The target was a STAS domain-containing protein from Georgenia.

Target sequence: MLNFNVRMDDPIGTTRVQVAGMLDVHNATEFSHMVHQVSEAAGTRACYDFTELDVVDSAGWAAVRTFVRDAQEYGGDVRPPANA

Starting binder sequence: MKILELEINIVLPKKKDEKLPIELVIEAEVDGDSEAIAKEIKKLIEDALKEEGIEVEVEVSPLEDKNNFEVKVKAKFKKGVVAVIIQRLSYSDN

Predicted starting complex, target first:
């Protein structure tokens, strides 16, 4: 199960996105859809914190790596899972 | 309406099941009449999702602090639901 926590401080503040829980082949596609939706809405002012993600298989890692690569292209900041 | 801080918690189901709803819990800290602002946020979310044809259930609950409230949104899983909500709340300026 995945939990997304999105915090927005006042109209011009930075959006912070934290994702926690277990990431595997069963939810990797939904994880990717959700983080891309959030990134489209939050724009370049978002920071992503994946340190509480428990990535258990290659599908989960592929989803994380893909999003990190995409975020780097538009200047987003991503903190990777702790068990990397 | 002055929103000082928003926190949105989104819980994704463990298994892919299109019939299970997405549940969002929004906690807001506001400056002003929190009851009136909560009603505005509820209407904003309902209107935004209605435009997308998404069935939604929105419930507003006060929190311990008079300036804080919780909005629970329960909607069918559909592409774009979360993005629509975040976009509308980010650009809400009265």
């Amino acid at each position: 199960m995945l939990n997304f926590n999105v915090r927005m401080d006042d109209p011009i503040g930075t959006t912070r996105v934290q994702v926690a829980g277990m990431l595997d082949v069963h939810n990797a596609t939904e994880f990717s859809h959700m983080v891309h939706q959030v990134s489209e809405a939050a724009g370049t002012r978002a920071c992503y914190d994946f340190t509480e993600l428990d990535v258990v298989d290659s599908a989960g890692w592929a989803a994380v790596r893909t999003f990190v690569r995409d975020a780097q292209e538009y200047g987003g900041d991503v903190r990777p899972p702790a068990n990397a | 309406m002055k929103i000082l801080e928003l926190e949105i918690n989104i819980v994704l189901p463990k298994k892919k099941d299109e019939k299970l709803p997405i549940e969002l819990v929004i906690e807001a800290e506001v400056d002003g009449d929190s009851e009136a602002i909560a009603k505005e946020i509820k209407k904003l979310i309902e209107d935004a999702l209605k435009e997308e044809g998404i069935e939604v259930e929105v419930e507003v609950s006060p929190l311990e602090d008079k300036n804080n409230f919780e909005v629970k949104v329960k909607a069918k899983f559909k592409k774009g639901v979360v993005a629509v909500i975040i976009q509308r709340l980010s650009y809400s300026d009265n």

All structures and binding outcomes described here were predicted by computation, and none was measured.

## Design 1: positions 12, 79 and 86

Leu12→Met, Lys79→Asp and Ile86→Asn together made a far poorer predicted binder than the starting design, which remained the parent. The binder's Leu12, on its first strand, had packed against target Phe4, Glu30 and Met34. On its second helix, Ile86 had rested on target Met8, Val38 and Ala41, while Lys79 only grazed target Gln37. The variant could not be placed reliably on the target. Putting polar Asn against a hydrophobic patch was a plausible cause, but no substitution was tested alone.

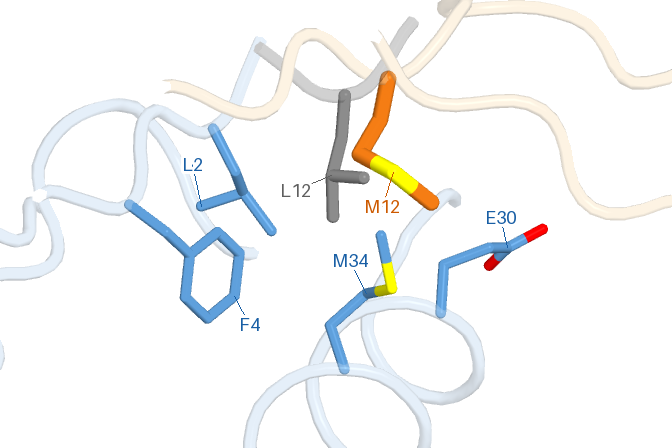
Leu12→Met near target Leu2, Phe4, Glu30 and Met34, with the old side chain in gray, the new one in orange and target residues in blue. These views use one predicted model apiece and draw its polar contacts as dashes; only those that persist from model to model count as bonds in the text.

## Design 2: positions 12, 86 and 93

The calculation strongly disfavored Leu12→Met, Ile86→Asn and Asp93→Ser, and the parent was kept. Again no dependable binding arrangement emerged. The binder's Asp93, in a loop, had no consistent target contact at this stage. Suspicion therefore fell on the two substitutions shared with design 1, both at hydrophobic contacts, though their effects could not be separated.

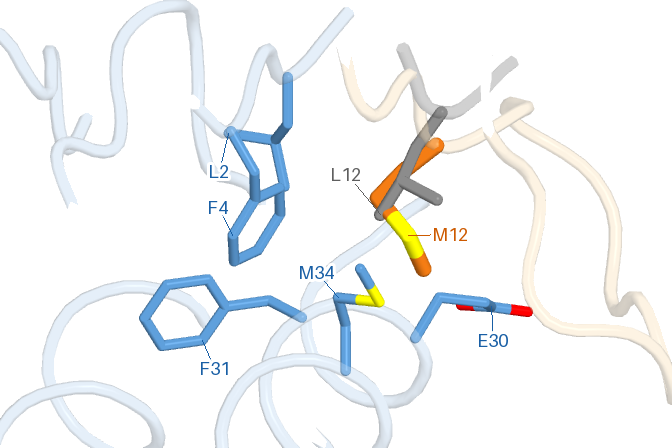
Leu12→Met near target Leu2, Phe4, Glu30, Phe31 and Met34.

## Design 3: position 87

Gln87→Met was predicted to destabilize the complex severely and was dropped. The binder's Gln87, on the second helix, had only brushed target Ala41, yet with Met the model found no convincing way to dock the binder. That faint contact did not explain so large an effect.

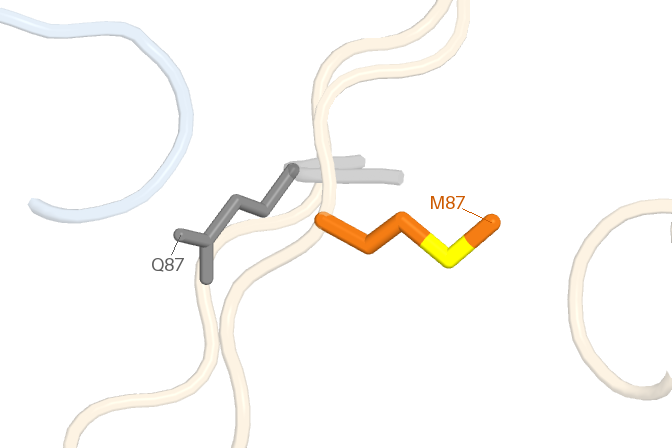
Gln87→Met, with no target residue close enough to be drawn.

## Design 4: position 5

Glu5→Asn left predicted binding about the same, so the parent stayed. On the binder's first strand, Glu5 had formed a salt bridge with target Arg7 while lying near the like-charged target Asp9. Neutral Asn made only glancing contact with target Met8 and Asp9. Giving up an attraction and a repulsion together may have roughly evened out.

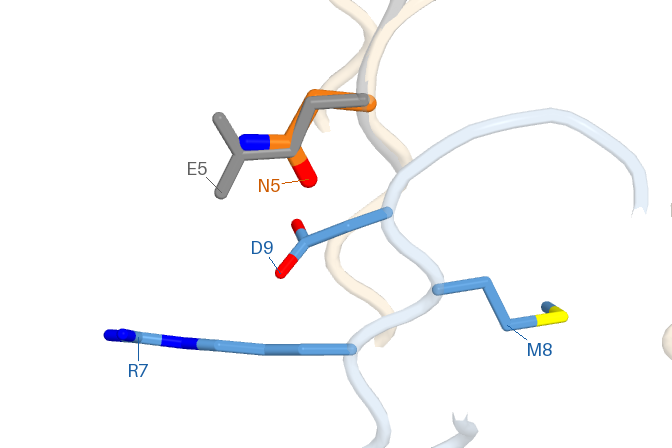
Glu5→Asn near target Arg7, Met8 and Asp9.

## Design 5: position 6

Leu6→Phe gave a better predicted binder, which became the parent. Like Leu, the binder's Phe6 packed on target Met8 and hydrogen-bonded to it backbone to backbone, as paired strands do. Elsewhere, binder Val81 and Ala83 gained backbone hydrogen bonds to target Gln37 and Glu5 settled against target Asp9, while binder Glu7 and Ile86 lost their packing on target Arg7 and Met8, respectively. The broader aromatic ring may have filled the space beside the target's strand more fully.

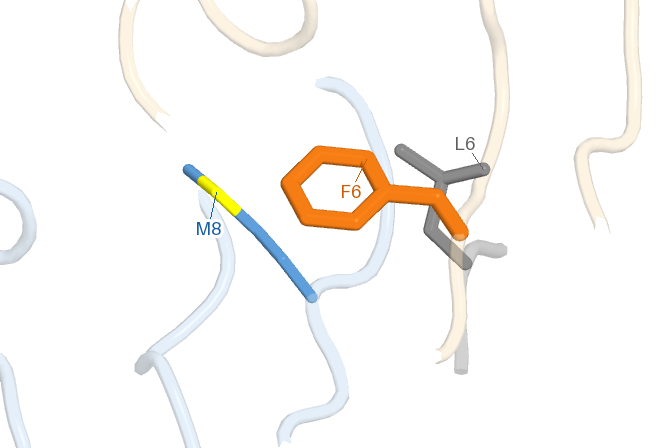
Leu6→Phe beside target Met8.

## Design 6: position 5

Glu5→Pro was expected to hurt badly and was not retained. The binder's Glu5 had contacted target Arg7 and Asp9, whereas the Pro variant had no trustworthy bound structure. Since Asn had been tolerated here, losing the salt bridge was an unlikely explanation. Proline lacks a backbone NH and restricts the chain's shape, so it probably distorted the strand that paired with the target.

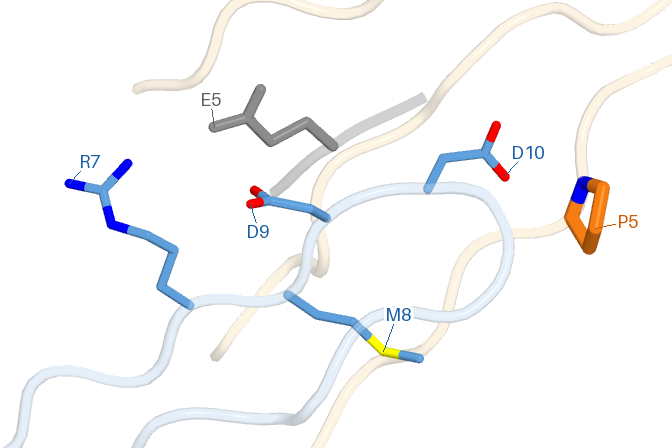
Glu5→Pro, laid onto the earlier design's pose, near target Arg7, Met8, Asp9 and Asp10.

## Design 7: positions 8, 69 and 79

With Ile8→Met, Phe69→Ile and Lys79→Leu, the modelled interaction got much stronger, and all three were carried forward in the new parent. The binder's Met8 kept the backbone hydrogen bond to target Val6, and position 69, on its fourth strand, had no lasting target contact before or after. The clearest local change was at binder position 79, where Leu lay against His33, Met34 and Gln37 of the target's helix, a surface Lys had hardly reached.

Binder Phe6 also added packing on target Val6 and Arg7, and Glu7 shifted its packing from target Asn5 to Arg7. Binder Val81 and Val82 lost their contacts with the target's helix. A nonpolar side chain beside target Met34 made chemical sense, but the gain could be credited only to the three substitutions together.

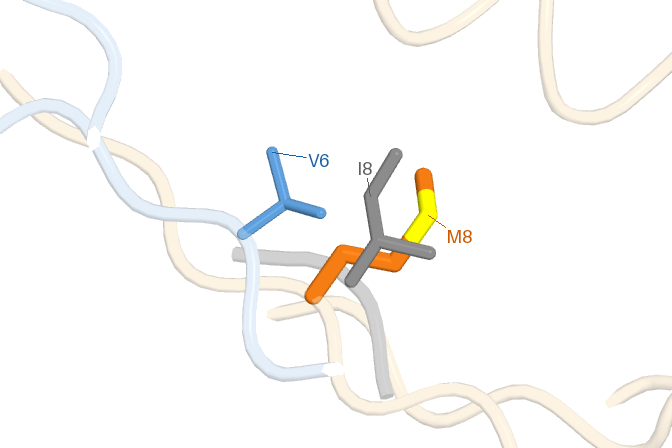
Ile8→Met beside target Val6.

## Design 8: position 6

Phe6→Met produced a much poorer predicted binder, and design 7 remained the parent. The binder's Met6 held on to target Met8 but lacked the ring's contacts with target Val6 and Arg7. Farther away, binder Ser90 lost a backbone hydrogen bond to target Arg45, and Tyr91 lost its hold on target Ala42 and Arg45. A narrow, flexible side chain apparently could not replace the aromatic surface.

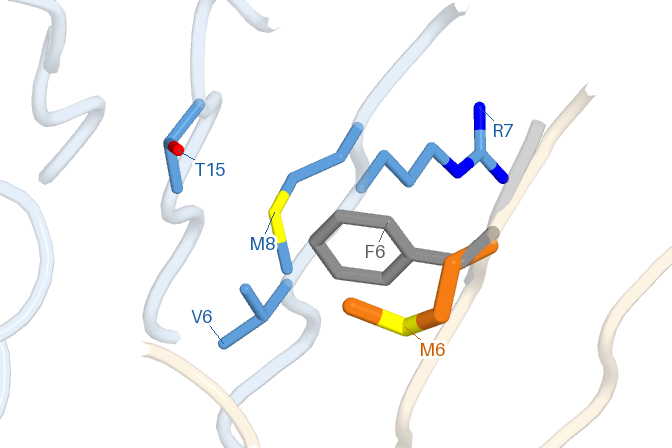
Phe6→Met near target Val6, Arg7, Met8 and Thr15.

## Design 9: position 80

Gly80→Tyr was heavily disfavored by the calculation and was set aside. The binder's Gly80, on the second helix, had made no regular target contact. Tyr packed on target Gln37, and neighboring binder Val82 and Ala83 also gained contacts with the target's helix. However, binder Phe6 came away from target Val6 and Arg7, and Leu12 from target Leu2. The added bulk may have shifted the binder toward the helix at the expense of the strand.

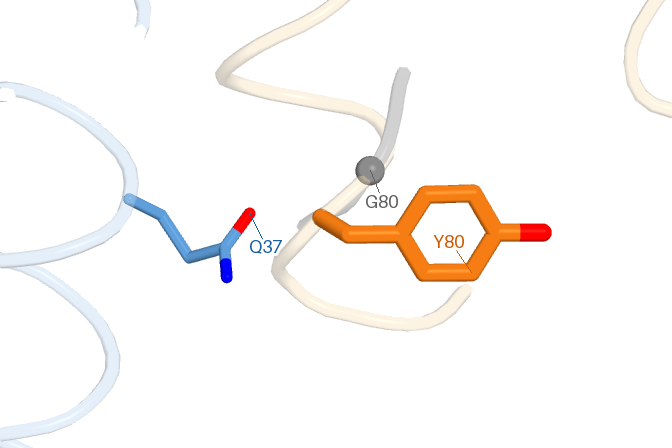
Gly80→Tyr beside target Gln37.

## Design 10: positions 6, 8 and 93

Phe6→Leu, Met8→Ile and Asp93→Asn made the modelled interaction much weaker, leaving the parent in place. The first two restored the binder's starting residues and preserved their backbone pairing, but Leu6 no longer packed on target Val6 or Arg7. In this parent, Asp93 formed a salt bridge with target Arg45, which uncharged Asn traded for a slight touch on target Asp10. Binder Ile10 and Leu79 also lost target Met34, although Leu12 and Val82 picked it up. Loss of the ring fitted designs 5 and 8, but the other substitutions could have contributed.

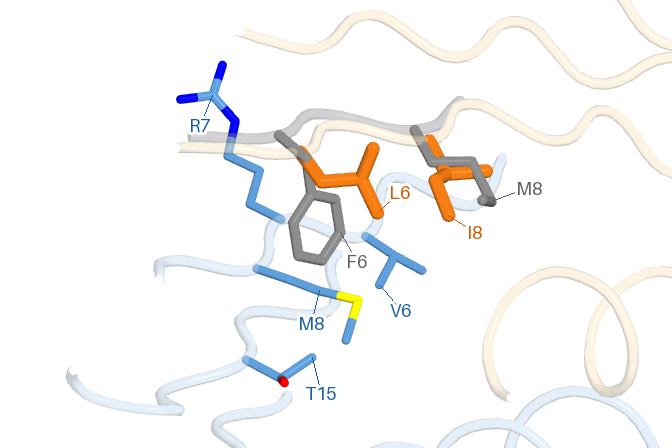
Phe6→Leu and Met8→Ile in the binder, near target Val6, Arg7, Met8 and Thr15.

## Design 11: position 11

Val11→Gly made little difference to predicted binding and was not adopted. The binder's Val11, on the first strand, had packed on target Met1, whereas Gly scarcely met target Leu2 and Asn3. Next to it, binder Leu12 exchanged target Phe4 for Met34. The contact with the tip of the target's chain seemed dispensable.

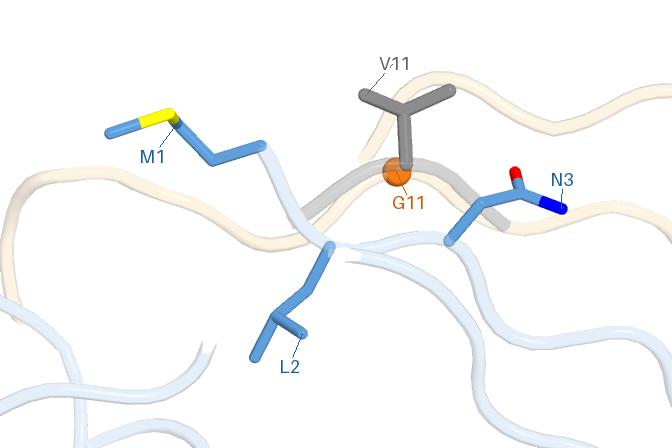
Val11→Gly near target Met1, Leu2 and Asn3.

## Design 12: position 7

Glu7→Lys was predicted to destabilize the complex greatly, so the parent was unchanged. On the binder's first strand, Glu7 had hydrogen-bonded to target Asn5 and packed on target Arg7. Lys kept the packing but lost the hydrogen bond and set a positive charge beside that arginine. Binder Phe6 and Leu12 also lost packing, despite new polar contacts from Glu5 and Asn9. Charge repulsion probably helped unsettle the paired strands.

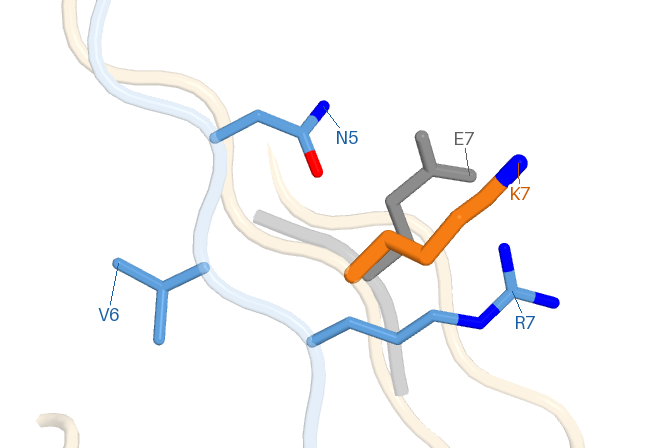
Glu7→Lys near target Asn5, Val6 and Arg7.

## Design 13: position 79

Leu79→Tyr yielded a poorer predicted binder and was not kept. The binder's Tyr79 still packed on target His33 and Met34 but no longer on Gln37. Binder Ile10 also lost target Met34, and Ile86 lost target Val38. The larger, rigid side chain may have kept the binder from seating closely against the target's helix.

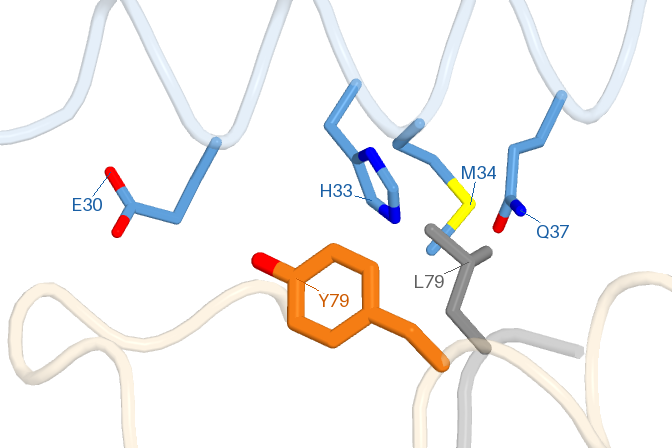
Leu79→Tyr near target Glu30, His33, Met34 and Gln37.

## Design 14: position 85

Ile85→Trp was expected to help, and this design became the parent. Neither side chain at this site on the binder's second helix touched the target consistently, and no contacts changed elsewhere, so the interface offered no explanation. Trp might have supported the helix within the binder's own fold, but that was conjecture.

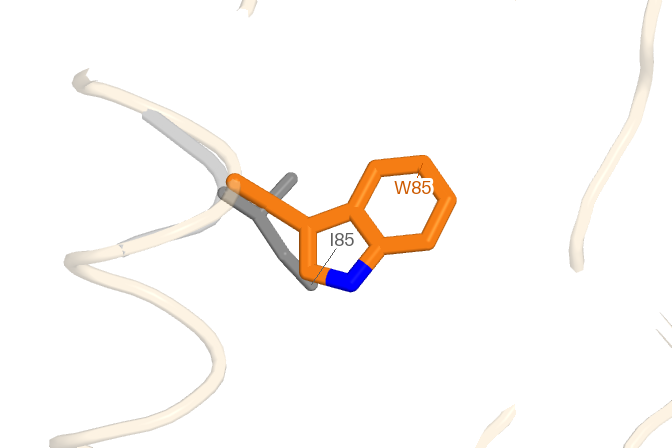
Ile85→Trp, with no target residue near enough to appear.

## Design 15: positions 7, 12 and 79

The combination of Glu7→Arg, Leu12→Asp and Leu79→Phe was strongly disfavored by the calculation and went no further. No credible bound arrangement was found, and each substitution was a possible cause. At binder position 7, Arg would bring positive charge toward target Arg7, as Lys had. Asp12 would put a charge where Leu had packed on target Leu2 and Phe4, close to the like-charged target Glu30. Phe79 would present an aromatic ring to the target's helix, as Tyr had.

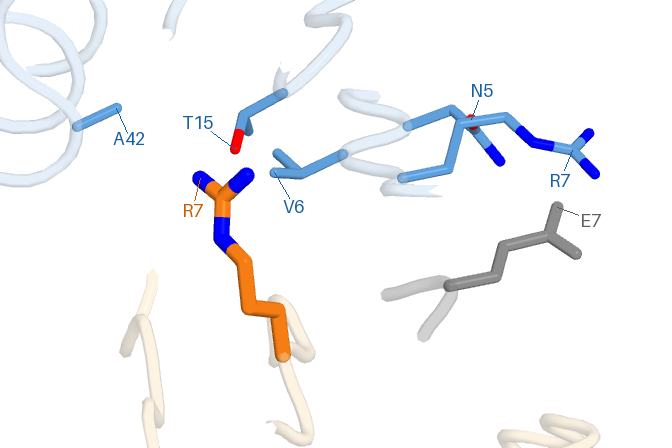
Glu7→Arg, laid onto the earlier design's pose, near target Asn5, Val6, Arg7, Thr15 and Ala42.

## Design 16: position 90

The modelled interaction got far weaker with Ser90→Asn, and the parent was retained. Late in the binder's second helix, Ser90 had hydrogen-bonded to target Thr15 and, through its backbone, to target Arg45. Asn kept only the Thr15 bond. Binder Tyr91 and Asp93 also let go of target Arg45, and Phe6 lost target Arg7. The larger side chain probably did not fit, displacing the end of the binder.

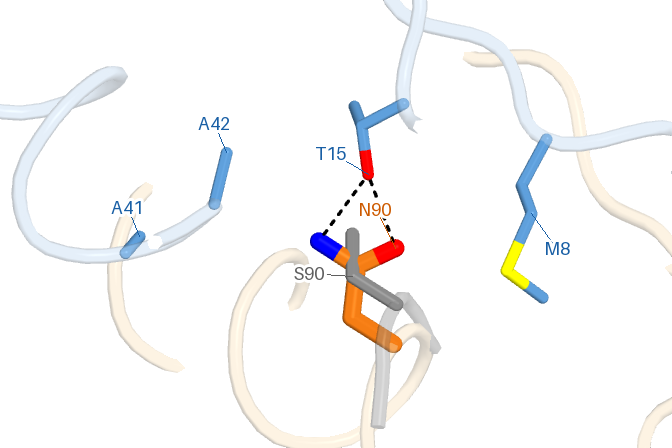
Ser90→Asn near target Met8, Thr15, Ala41 and Ala42.

## Design 17: position 90

Ser90→Asp was expected to hurt severely and was discarded. Where the binder's Ser90 had bonded to target Thr15 and Arg45, Asp left the complex without a reliable modelled structure. Together with the Asn result, this suggested a site with room only for a small residue, with partial burial of a charge perhaps adding to the cost.

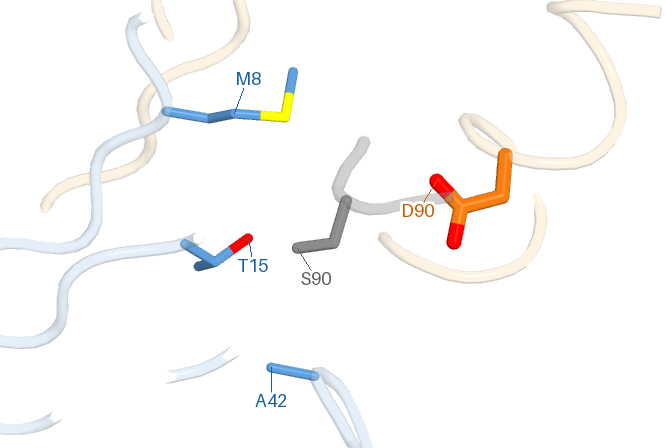
Ser90→Asp, laid onto the earlier design's pose, near target Met8, Thr15 and Ala42.

## The final design and what the target favors

Design 14 was the best overall, a far better predicted binder than the start, with a confidently modelled interface. It carried Leu6→Phe, Ile8→Met, Phe69→Ile, Lys79→Leu and Ile85→Trp.

Final binder sequence: MKILEFEMNIVLPKKKDEKLPIELVIEAEVDGDSEAIAKEIKKLIEDALKEEGIEVEVEVSPLEDKNNIEVKVKAKFKLGVVAVWIQRLSYSDN

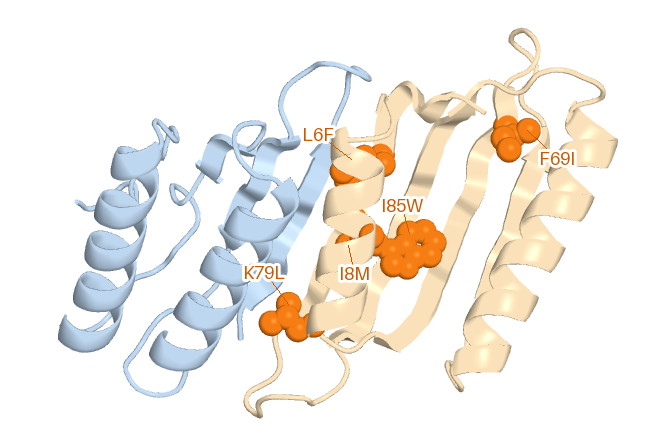
The whole final complex, with the target in pale blue, the binder in pale orange and side chains that differ from the start as orange spheres.

The predictions favored a binder strand paired with the target's first strand, with binder positions 6, 8, 10 and 12 hydrogen-bonding to the backbones of target Met8, Val6, Phe4 and Leu2. Position 6 did best with aromatic Phe, and hydrophobic Ile10 and Leu12 covered target Phe4. Glu suited binder position 7, facing target Asn5 and Arg7. Binder positions 5 and 11 were more forgiving, accepting Asn and Gly, respectively.

Against the target's helix, the favored designs had aliphatic Leu79 on target His33, Met34 and Gln37, and Ile86 on target Val38 and Ala41. Small, polar Ser90 bonded to target Thr15 and joined binder Tyr91 and Asp93 in holding target Arg45. Binder Trp85 and Gln87 were preferred for reasons the contacts did not reveal.

The calculations argued against proline in the pairing strand, positive charge at binder position 7, Tyr at 79 or 80, and Asn or Asp at 90. Polar replacements for binder Leu12 or Ile86 also looked risky, although they were tried only alongside other substitutions.